# Designing a minibinder against the Cas6/Cse3/CasE protein

The target is the type I-E CRISPR-associated protein Cas6/Cse3/CasE, which cuts CRISPR RNA into its mature guides. The site poses a mixed chemical problem. Exposed strands offer greasy and aromatic patches, but basic side chains sit among them, an acidic loop lies to one side, and a threonine and leucine lie beyond. A binder has to cover the nonpolar surface without leaving charges badly matched. Everything here about structure or binding is a computed prediction; nothing was measured.

Target sequence: MTMIASVLHLDRKAVKELRITDPYSLHRVVYSLYDDVRSDKEKQGSTASGILFADQGGDVLNRKVLLLADRPPANCLEGGYGEVQSKAVPDDFLDYERYRFQVVVNPTRRDSATRKLLPVKGRDAIKAWFCERAEKSWGFQVSPDHLQVDQVNIQRFKDKAKNPVTIAQASLQGELQVIDPEQFKTSFRLGIGRARAFGCGLLQIVPITDTLYS

Starting binder, a 92-residue helical minibinder: MSDKEEILKLLKKVIDYVQAQQGNEFAIDQLIEEVLSILRKSKLSDEELEELFEELKKYIEKEGKENKEYAEKAIKRFKEAFDEVMEERKKQ

Computed backbone of the complex, before any changes:
Amino acid sequence: MTMIASVLHLDRKAVKELRITDPYSLHRVVYSLYDDVRSDKEKQGSTASGILFADQGGDVLNRKVLLLADRPPANCLEGGYGEVQSKAVPDDFLDYERYRFQVVVNPTRRDSATRKLLPVKGRDAIKAWFCERAEKSWGFQVSPDHLQVDQVNIQRFKDKAKNPVTIAQASLQGELQVIDPEQFKTSFRLGIGRARAFGCGLLQIVPITDTLYS
Amino acid sequence: MSDKEEILKLLKKVIDYVQAQQGNEFAIDQLIEEVLSILRKSKLSDEELEELFEELKKYIEKEGKENKEYAEKAIKRFKEAFDEVMEERKKQ
């Protein structure tokens, strides 16, 4: 499966005209780049989209959104807003054993007493949660000593049906060691954790390439 | 294949990966750290390092035609890394 990595550039006018104000409005804009191409899967697009994104933020002039999917996006948004540059991820990109990574995740745990989905609170607990989930579910290991929690925040917004949504986000970076290559590739392609529709779970990775001298 | 040719091949492959993630400041920063690590461990002469940079610059320009802004940024970051290693060698 060939993945297509893209970047969406939005100037201030585009952000204003498209009314990108919250995770839902950004989700709408991102998904509009792909939904017209998948007409035979329109009903399923929201449940198994295969679309990942990461809001990079930006300065006054430019906002950038990283995109990852199994197909190319449109070159711009409706009305001619935004610019999109795309490139296929090389076939061997996922064949390394070690990567540096950055990711925004939604750290949650099911409470055994109430069975409610609750946020994982605290830097140390988030690290432990991430390391445990990576080994159990994502095909890689991360040492807590090589894992940094950069930011934790809460996003509150309304979804399409106007229901209130609250998601906790944690920005993490570190080094990972692949332990199950096929599970790792699946995790990269599908994203990790919850809230992928709202900009979580896109693994931003760079191979740690040993020199021939190591 | 010489050590320079092996390092060039490795760095070209790393550049290909970063080019597939254009606009990703995290990826660019990590690539520069990998380049520094590779160059610091190398036993290449100063002349070989200069040749290596020129080869990489040409490669980035060719592969980055569609996104000239990002190609120019990458070249600047690579030059800074090569200059850093060259300066470190002067202080040995």
């Amino acid at each position: 499966m060939t993945m297509i990595a893209s970047v969406l550039h939005l100037d201030r006018k585009a952000v204003k005209e498209l009314r990108i104000t919250d995770p839902y409005s950004l989700h709408r804009v991102v998904y509009s780049l792909y939904d017209d191409v998948r007409s035979d899967k329109e009903k399923q697009g929201s449940t198994a989209s295969g679309i990942l994104f990461a809001d990079q933020g930006g300065d006054v002039l430019n906002r950038k959104v990283l995109l990852l999917a199994d197909r190319p996006p449109a070159n711009c948004l409706e009305g001619g807003y935004g610019e999109v540059q795309s490139k296929a991820v090389p076939d061997d990109f996922l064949d390394y054993e070690r990567y540096r990574f950055q990711v925004v995740v939604n750290p949650t745990r099911r409470d055994s007493a109430t069975r409610k989905l609750l946020p994982v609170k605290g830097r140390d607990a988030i690290k432990a949660w991430f390391c445990e989930r990576a080994e159990k579910s994502w095909g890689f290991q991360v040492s807590p000593d090589h894992l940094q929690v950069d930011q934790v925040n809460i996003q509150r917004f309304k979804d399409k049906a106007k229901n209130p949504v609250t998601i906790a986000q944690a920005s993490l970076q570190g080094e990972l060691q692949v332990i199950d290559p096929e599970q790792f590739k699946t995790s990269f392609r599908l994203g990790i954790g919850r809230a992928r529709a709202f900009g979580c779970g896109l693994l931003q990775i760079v191979p740690i390439t040993d020199t021939l001298y190591s | 294949m010489s050590d320079k040719e092996e390092i060039l091949k490795l760095l070209k492959k790393v550049i290909d990966y970063v080019q597939a993630q254009q606009g990703n400041e995290f990826a660019i920063d990590q690539l520069i750290e990998e380049v520094l690590s590779i160059l610091r461990k190398s036993k290449l002469s100063d002349e070989e390092l200069e040749e290596l940079f020129e080869e990489l610059k040409k490669y980035i320009e060719k592969e980055g035609k569609e996104n000239k802004e990002y190609a120019e940024k990458a070249i600047k970051r690579f030059k800074e890394a090569f200059d850093e290693v060259m300066e470190e060698r002067k202080k040995q």

In the starting model, the binder's first helix faces the target's acidic loop: Lys13 forms a salt bridge with Asp92, and Tyr17 packs among Pro90, Phe93, Tyr96 and Pro207. The second helix lies over the strands, with Phe26 against Arg100, Phe101, Gln102 and Gln204. Between them, Asn24 packs on Leu66 and Glu25 pairs with Lys64. This design is the first baseline.

## Step 1: Lys13→Glu/Gln30→Val

In the baseline, the binder's Lys13 holds its salt bridge with the target's Asp92. Gln30 hydrogen-bonds to Arg100 and packs on Arg100 and Val206.

Scored against the baseline, Lys13→Glu/Gln30→Val is a predicted loss of plain size, and the baseline stays. The model finds no reliable placement for either new side chain. Glu13 probably repels Asp92, though the pair cannot show how much each mutation contributes.

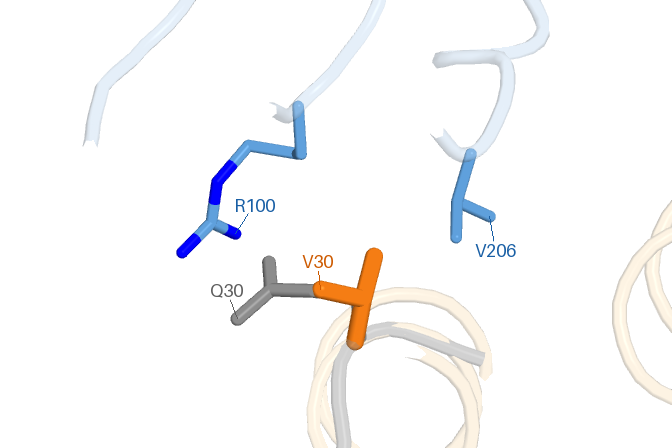
Close-up of Gln30→Val, with the old side chain in gray, the new one in orange and the target's Arg100 and Val206 in blue. These views use one predicted model apiece and draw its polar contacts as dashes; the text goes by what most predictions agree on, which may be fewer bonds.

## Step 2: Asp16→Glu/Gln19→Lys

Both old residues sit on the first helix at the edge of the interface. Asp16 makes only slight contact with the target's Pro90, and Gln19 only slight contact with Lys87.

The entry for the Asp16→Glu/Gln19→Lys variant reads as a severely impaired binder, by prediction. The baseline is kept. Neither new side chain settles into a dependable position. A plausible cause is like charge, since Lys19 would arrive near the target's Lys87, but the mutations are not separated.

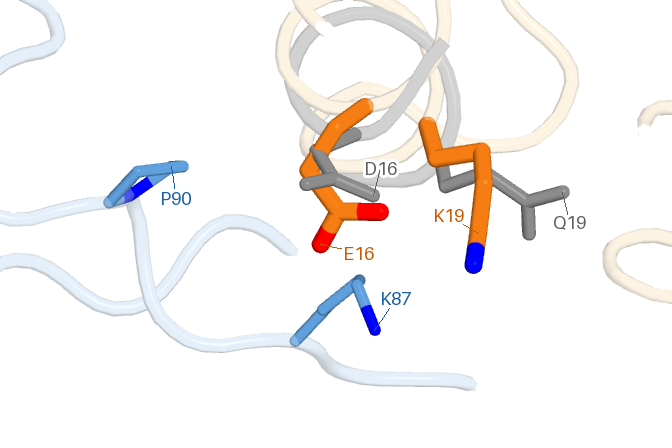
Close-up of Gln19→Lys and Asp16→Glu, with the target's Lys87 and Pro90.

## Step 3: Asn24→Leu/Lys41→Glu

Asn24, in the loop before the second helix, packs on the target's Leu66. Lys41, far along that helix, just reaches Tyr213.

Under Asn24→Leu/Lys41→Glu, interaction with the target is predicted to be strongly disfavoured, so the baseline is unchanged. The model cannot place the new residues with confidence. Leucine beside Leu66 looks reasonable on paper, and the contacts do not explain the failure.

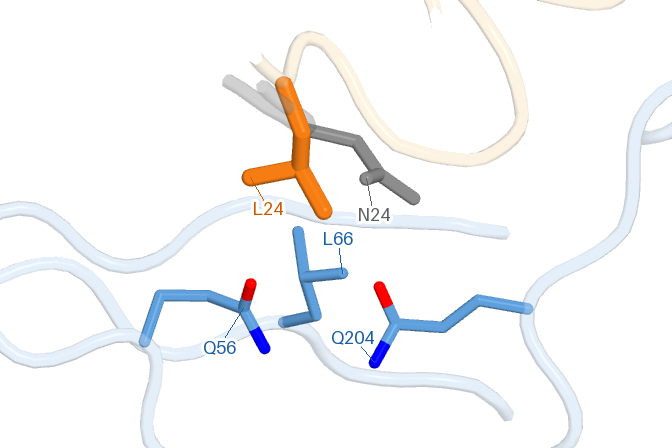
Close-up of Asn24→Leu, with the target's Gln56, Leu66 and Gln204.

## Step 4: Lys13→Ser/Asn24→Leu

The baseline still has Lys13 paired with the target's Asp92 and Asn24 packed on Leu66. Serine would remove the charge at 13, while leucine is tried again at 24.

If Lys13→Ser/Asn24→Leu is made, the binder is expected to bind the target far worse. The baseline holds. Again no trustworthy placement emerges. Losing the charge opposite Asp92 may contribute. Leu24 is common to this step and the last, which makes it suspect without proving it at fault.

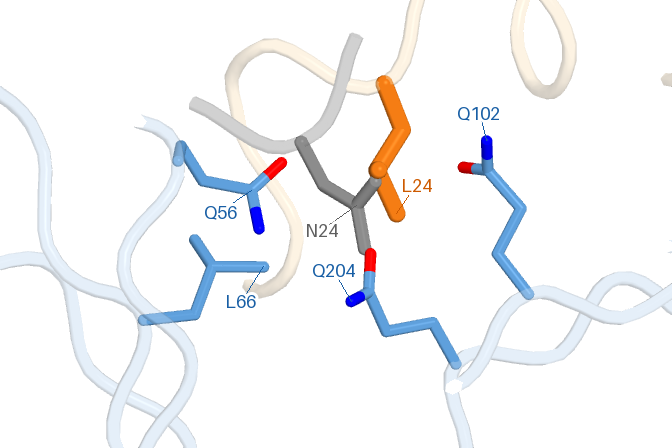
Close-up of Asn24→Leu, with the target's Gln56, Leu66, Gln102 and Gln204.

## Step 5: Asp3→Glu

Asp3 lies near the start of the first helix and has no steady contact with the target. The mutation keeps the negative charge and lengthens the side chain.

What Asp3→Glu produces, where the target is concerned, is much tighter predicted binding, and the variant becomes the baseline. Glu3 still makes no steady contact. The one gain is elsewhere, where the binder's Glu34 now packs on the target's Leu212. That is too little to explain so large a change.

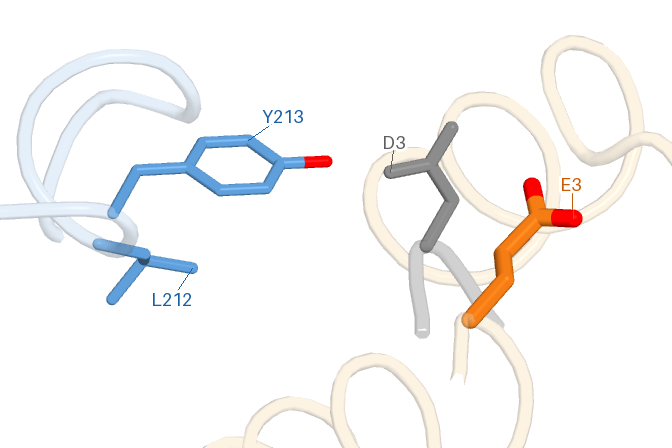
Close-up of Asp3→Glu, with the target's Leu212 and Tyr213.

## Step 6: Phe26→Trp/Glu34→Asn

Phe26 packs on the target's Arg100, Phe101, Gln102 and Gln204. Two turns along the same helix, Glu34 packs on Thr209 and Leu212.

Scored next, Phe26→Trp/Glu34→Asn is a predicted gain, and it replaces the baseline. Trp26 keeps all of the old contacts and adds Ile205 and Val206. The side chain of Asn34 hydrogen-bonds to Arg100 and Thr209 and to the backbone of Pro207 and Thr209, while keeping its packing. Nearby, Ser37 now packs on Thr209, and Asn67 hydrogen-bonds to Gln85. The larger aromatic surface probably helps, but Asn34 arrived with it and the credit cannot be divided.

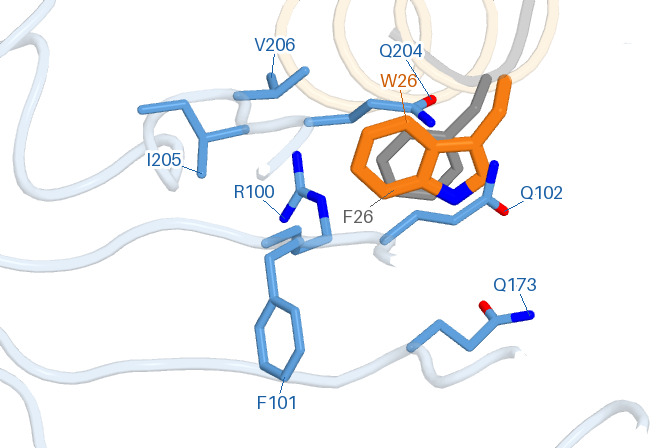
Close-up of Phe26→Trp, with the target's Arg100, Phe101, Gln102, Gln173, Gln204, Ile205 and Val206.

## Step 7: Gln30→Ala/Leu31→Ser

Gln30 hydrogen-bonds to the target's Arg100 through both its backbone and its side chain, and packs on Val206. Leu31 also packs on Val206.

The entry for the Gln30→Ala/Leu31→Ser variant is an improved binder, by prediction, and it becomes the baseline. Ala30 keeps only the backbone hydrogen bond, and Ser31 just grazes Val206. Lys13 loses its salt bridge, Asn34 its packing on Leu212, and Asn67 its hydrogen bond. With contacts falling while the prediction improves, the interface offers no explanation.

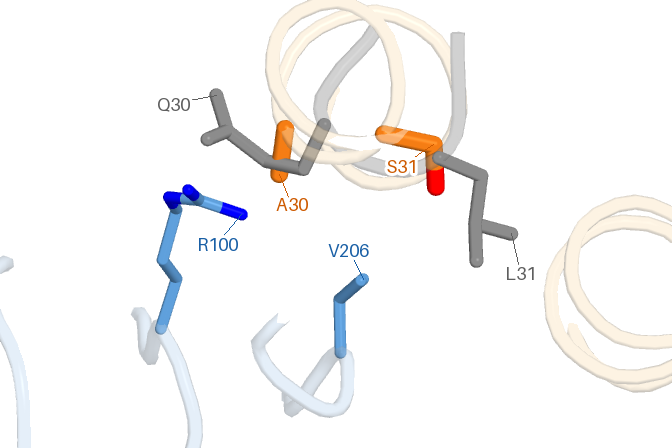
Close-up of Gln30→Ala and Leu31→Ser, with the target's Arg100 and Val206.

## Step 8: Trp26→Tyr/Asn34→His

Trp26 covers the target from Arg100 to Val206. Asn34 holds its hydrogen bonds to Arg100, Thr209 and the Pro207 backbone, and packs on Thr209.

Under Trp26→Tyr/Asn34→His, interaction with the target is predicted to be strongly disfavoured, and the baseline remains. Tyr26 hydrogen-bonds to the backbone of Phe101 but no longer packs on Arg100, Ile205 or Val206. His34 keeps a hydrogen bond to the Thr209 backbone and packs on Thr209 and Asp210. Small gains by Lys13, Gln22 and Asn67 do not compensate. The hydrogen bonds lost at 34 may matter, although both positions changed.

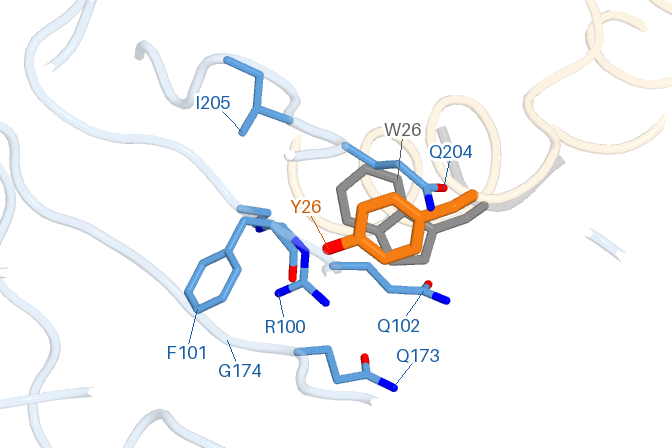
Close-up of Trp26→Tyr, with the target's Arg100, Phe101, Gln102, Gln173, Gly174, Gln204 and Ile205.

## Step 9: Gln22→Pro/Glu33→Tyr

Gln22, in the loop between the first two helices, packs on the target's Val7. Glu33, on the second helix, makes slight contact with Arg100 and Thr209.

If Gln22→Pro/Glu33→Tyr is made, the binder is expected to bind the target better, and this variant becomes the baseline. Pro22 packs on Ala5, Ser6 and Lys87, and Tyr33 packs on Arg100. The Lys13–Asp92 salt bridge returns, as does Asn67's hydrogen bond to Gln85. Leu10 loses Leu212, and Ala30 its backbone hydrogen bond. Both new side chains offer more nonpolar surface, a likely but unseparated reason.

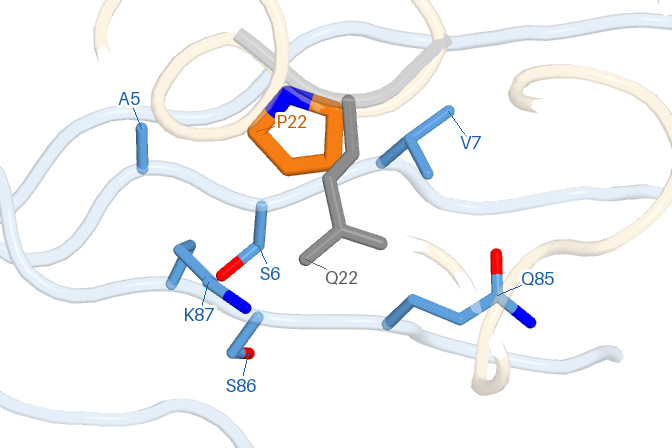
Close-up of Gln22→Pro, with the target's Ala5, Ser6, Val7, Gln85, Ser86 and Lys87.

## Step 10: Tyr33→Leu

Tyr33 packs on the target's Arg100. Leucine tests whether that contact depends on an aromatic ring.

What Tyr33→Leu produces, where the target is concerned, is essentially unaltered predicted binding. The baseline keeps Tyr33. Leu33 also packs on Arg100, which suggests that nonpolar bulk is enough here.

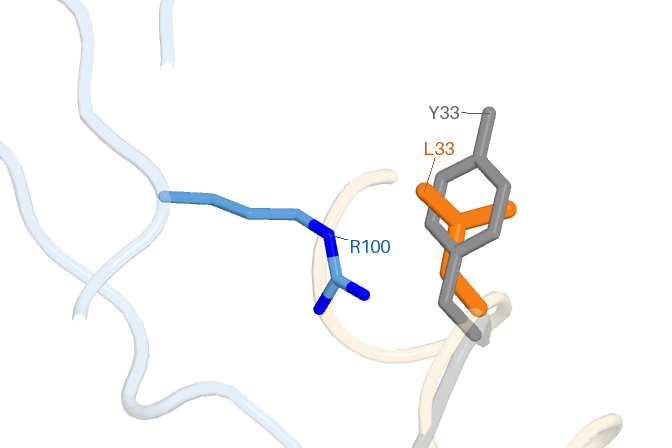
Close-up of Tyr33→Leu, with the target's Arg100.

## Step 11: Pro22→Val/Trp26→Tyr

Pro22 packs on the target's Ala5, Ser6 and Lys87. Trp26 packs from Arg100 to Val206 and now also hydrogen-bonds to Gln173.

Scored together, Pro22→Val/Trp26→Tyr is predicted to be neutral, and the baseline stays. Val22 packs on Ser6, Val7, Gln85 and Ser86. Tyr26 keeps Phe101, Gln102 and Gln204, with a hydrogen bond to the Phe101 backbone. Elsewhere, Gln21 packs on Phe93 and Glu66 pairs with Lys87. These gains may offset the smaller ring at 26.

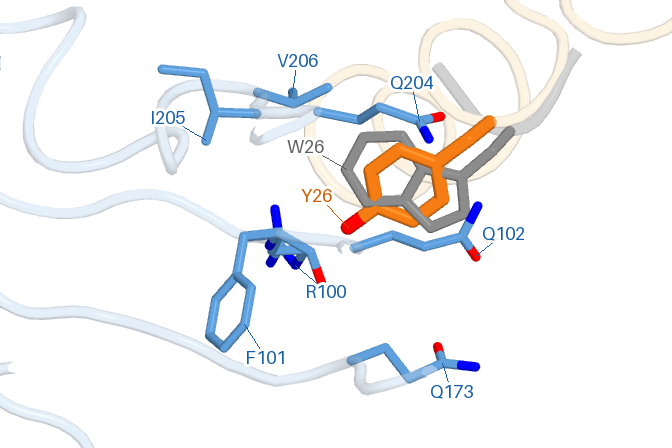
Close-up of Trp26→Tyr, with the target's Arg100, Phe101, Gln102, Gln173, Gln204, Ile205 and Val206.

## Step 12: Trp26→Val/Asn34→Arg

Trp26 still has its broad packing and its hydrogen bond to the target's Gln173. Asn34 hydrogen-bonds to Arg100, Thr209 and the Pro207 backbone.

The entry for the Trp26→Val/Asn34→Arg variant is a severely impaired binder, by prediction, so the baseline is retained. Neither replacement can be placed reliably. Arg34 would bring a second positive charge towards Arg100, a plausible cost, but the smaller residue at 26 is changed too.

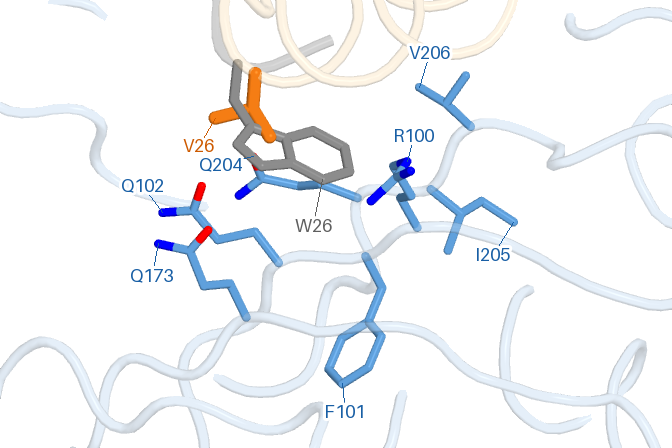
Close-up of Trp26→Val, with the target's Arg100, Phe101, Gln102, Gln173, Gln204, Ile205 and Val206.

## Step 13: Ala27→Glu/Ala30→Ser

Both alanines face the target's Val206 from the second helix. Ala27 only grazes it, while Ala30 packs on it.

Under Ala27→Glu/Ala30→Ser, interaction with the target is predicted to be strongly disfavoured, and the baseline is unchanged. Locally there are more contacts: Glu27 hydrogen-bonds to Gln204 and packs on Val206, and Ser30 packs there with a backbone hydrogen bond to Arg100. But Lys13 loses its salt bridge, and Pro22 loses Ala5 and Ser6. Setting a charge against nonpolar Val206 may be part of the cost.

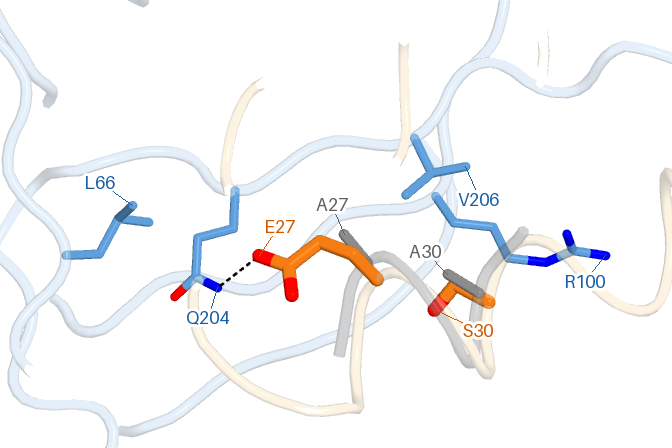
Close-up of Ala30→Ser and Ala27→Glu, with the target's Leu66, Arg100, Gln204 and Val206.

## Step 14: Trp26→Val

Here position 26 changes alone. Trp26 packs on the target's Arg100, Phe101, Gln102, Gln204, Ile205 and Val206, and hydrogen-bonds to Gln173.

If Trp26→Val is made, the binder is expected to bind the target worse, by a plain margin. The baseline stands. Val26 packs only on Gln102, and Ser37 loses Thr209. The simplest inference is that valine is too small to cover this surface.

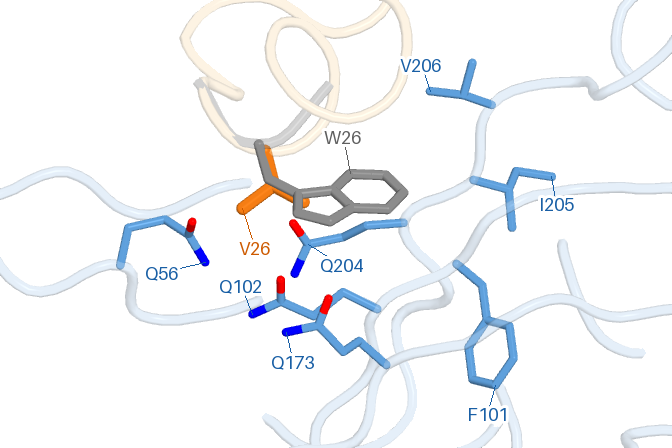
Close-up of Trp26→Val, with the target's Gln56, Phe101, Gln102, Gln173, Gln204, Ile205 and Val206.

## Step 15: Pro22→Leu/Ala30→Gly

Pro22 packs on the target's Ala5, Ser6 and Lys87, and Ala30 on Val206.

What Pro22→Leu/Ala30→Gly produces, where the target is concerned, is much weaker predicted binding, and the baseline is not replaced. Leu22 packs on Ala5, Ser6, Val7, Gln85 and Ser86, while Gly30 makes only slight contact. The whole binder shifts on the target, and Tyr17 loses Pro90 and Asp92. That lost anchoring is a likely reason, though neither mutation can be singled out.

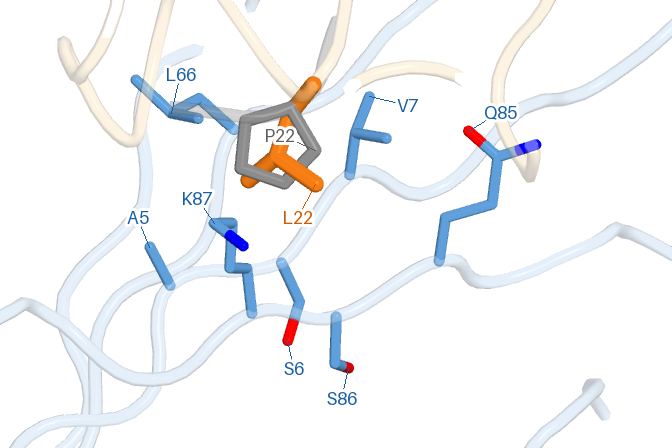
Close-up of Pro22→Leu, with the target's Ala5, Ser6, Val7, Leu66, Gln85, Ser86 and Lys87.

## The best design

The overall best is the baseline set at step 9. It carries Asp3→Glu, Gln22→Pro, Phe26→Trp, Gln30→Ala, Leu31→Ser, Glu33→Tyr and Glu34→Asn, and is predicted to bind far better than the starting design.

Final binder: MSEKEEILKLLKKVIDYVQAQPGNEWAIDASIYNVLSILRKSKLSDEELEELFEELKKYIEKEGKENKEYAEKAIKRFKEAFDEVMEERKKQ

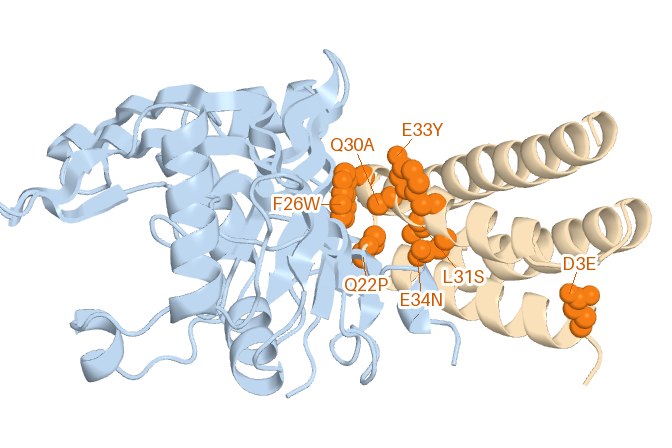
The whole final complex, with the target in pale blue, the binder in pale orange and the side chains that differ from the start as orange spheres.

## What this target wants from a binder

The predictions favor a large aromatic at binder position 26, across the target's Arg100–Gln102 and Gln204–Val206 strands. Valine alone is worse there; tyrosine is level in one pair and far worse in another. Asparagine suits position 34, where it can hydrogen-bond around Arg100, Pro207 and Thr209. Histidine and arginine appear there only in failed pairs.

Position 33 wants nonpolar bulk against Arg100, and tyrosine and leucine serve equally. Position 22 accepts proline, and valine in a neutral pair; leucine fails alongside glycine at 30. Alanine is the best choice so far at 30, though its benefit is not isolated.

Tyr17 against the acidic loop and Glu25 paired with Lys64 remain in place, untested. Lys13 suits Asp92, although its salt bridge comes and goes, and both replacements fail in pairs. Asn24 is best left alone, since both pairs containing Leu24 fail. Glutamate at 3 is a clear predicted gain without a visible cause.

What to avoid is mismatched charge: acid near Asp92, extra base near Lys87 or Arg100, and probably acid against Val206. The final model still has one such flaw, with the binder's Lys73 close to the target's Lys64.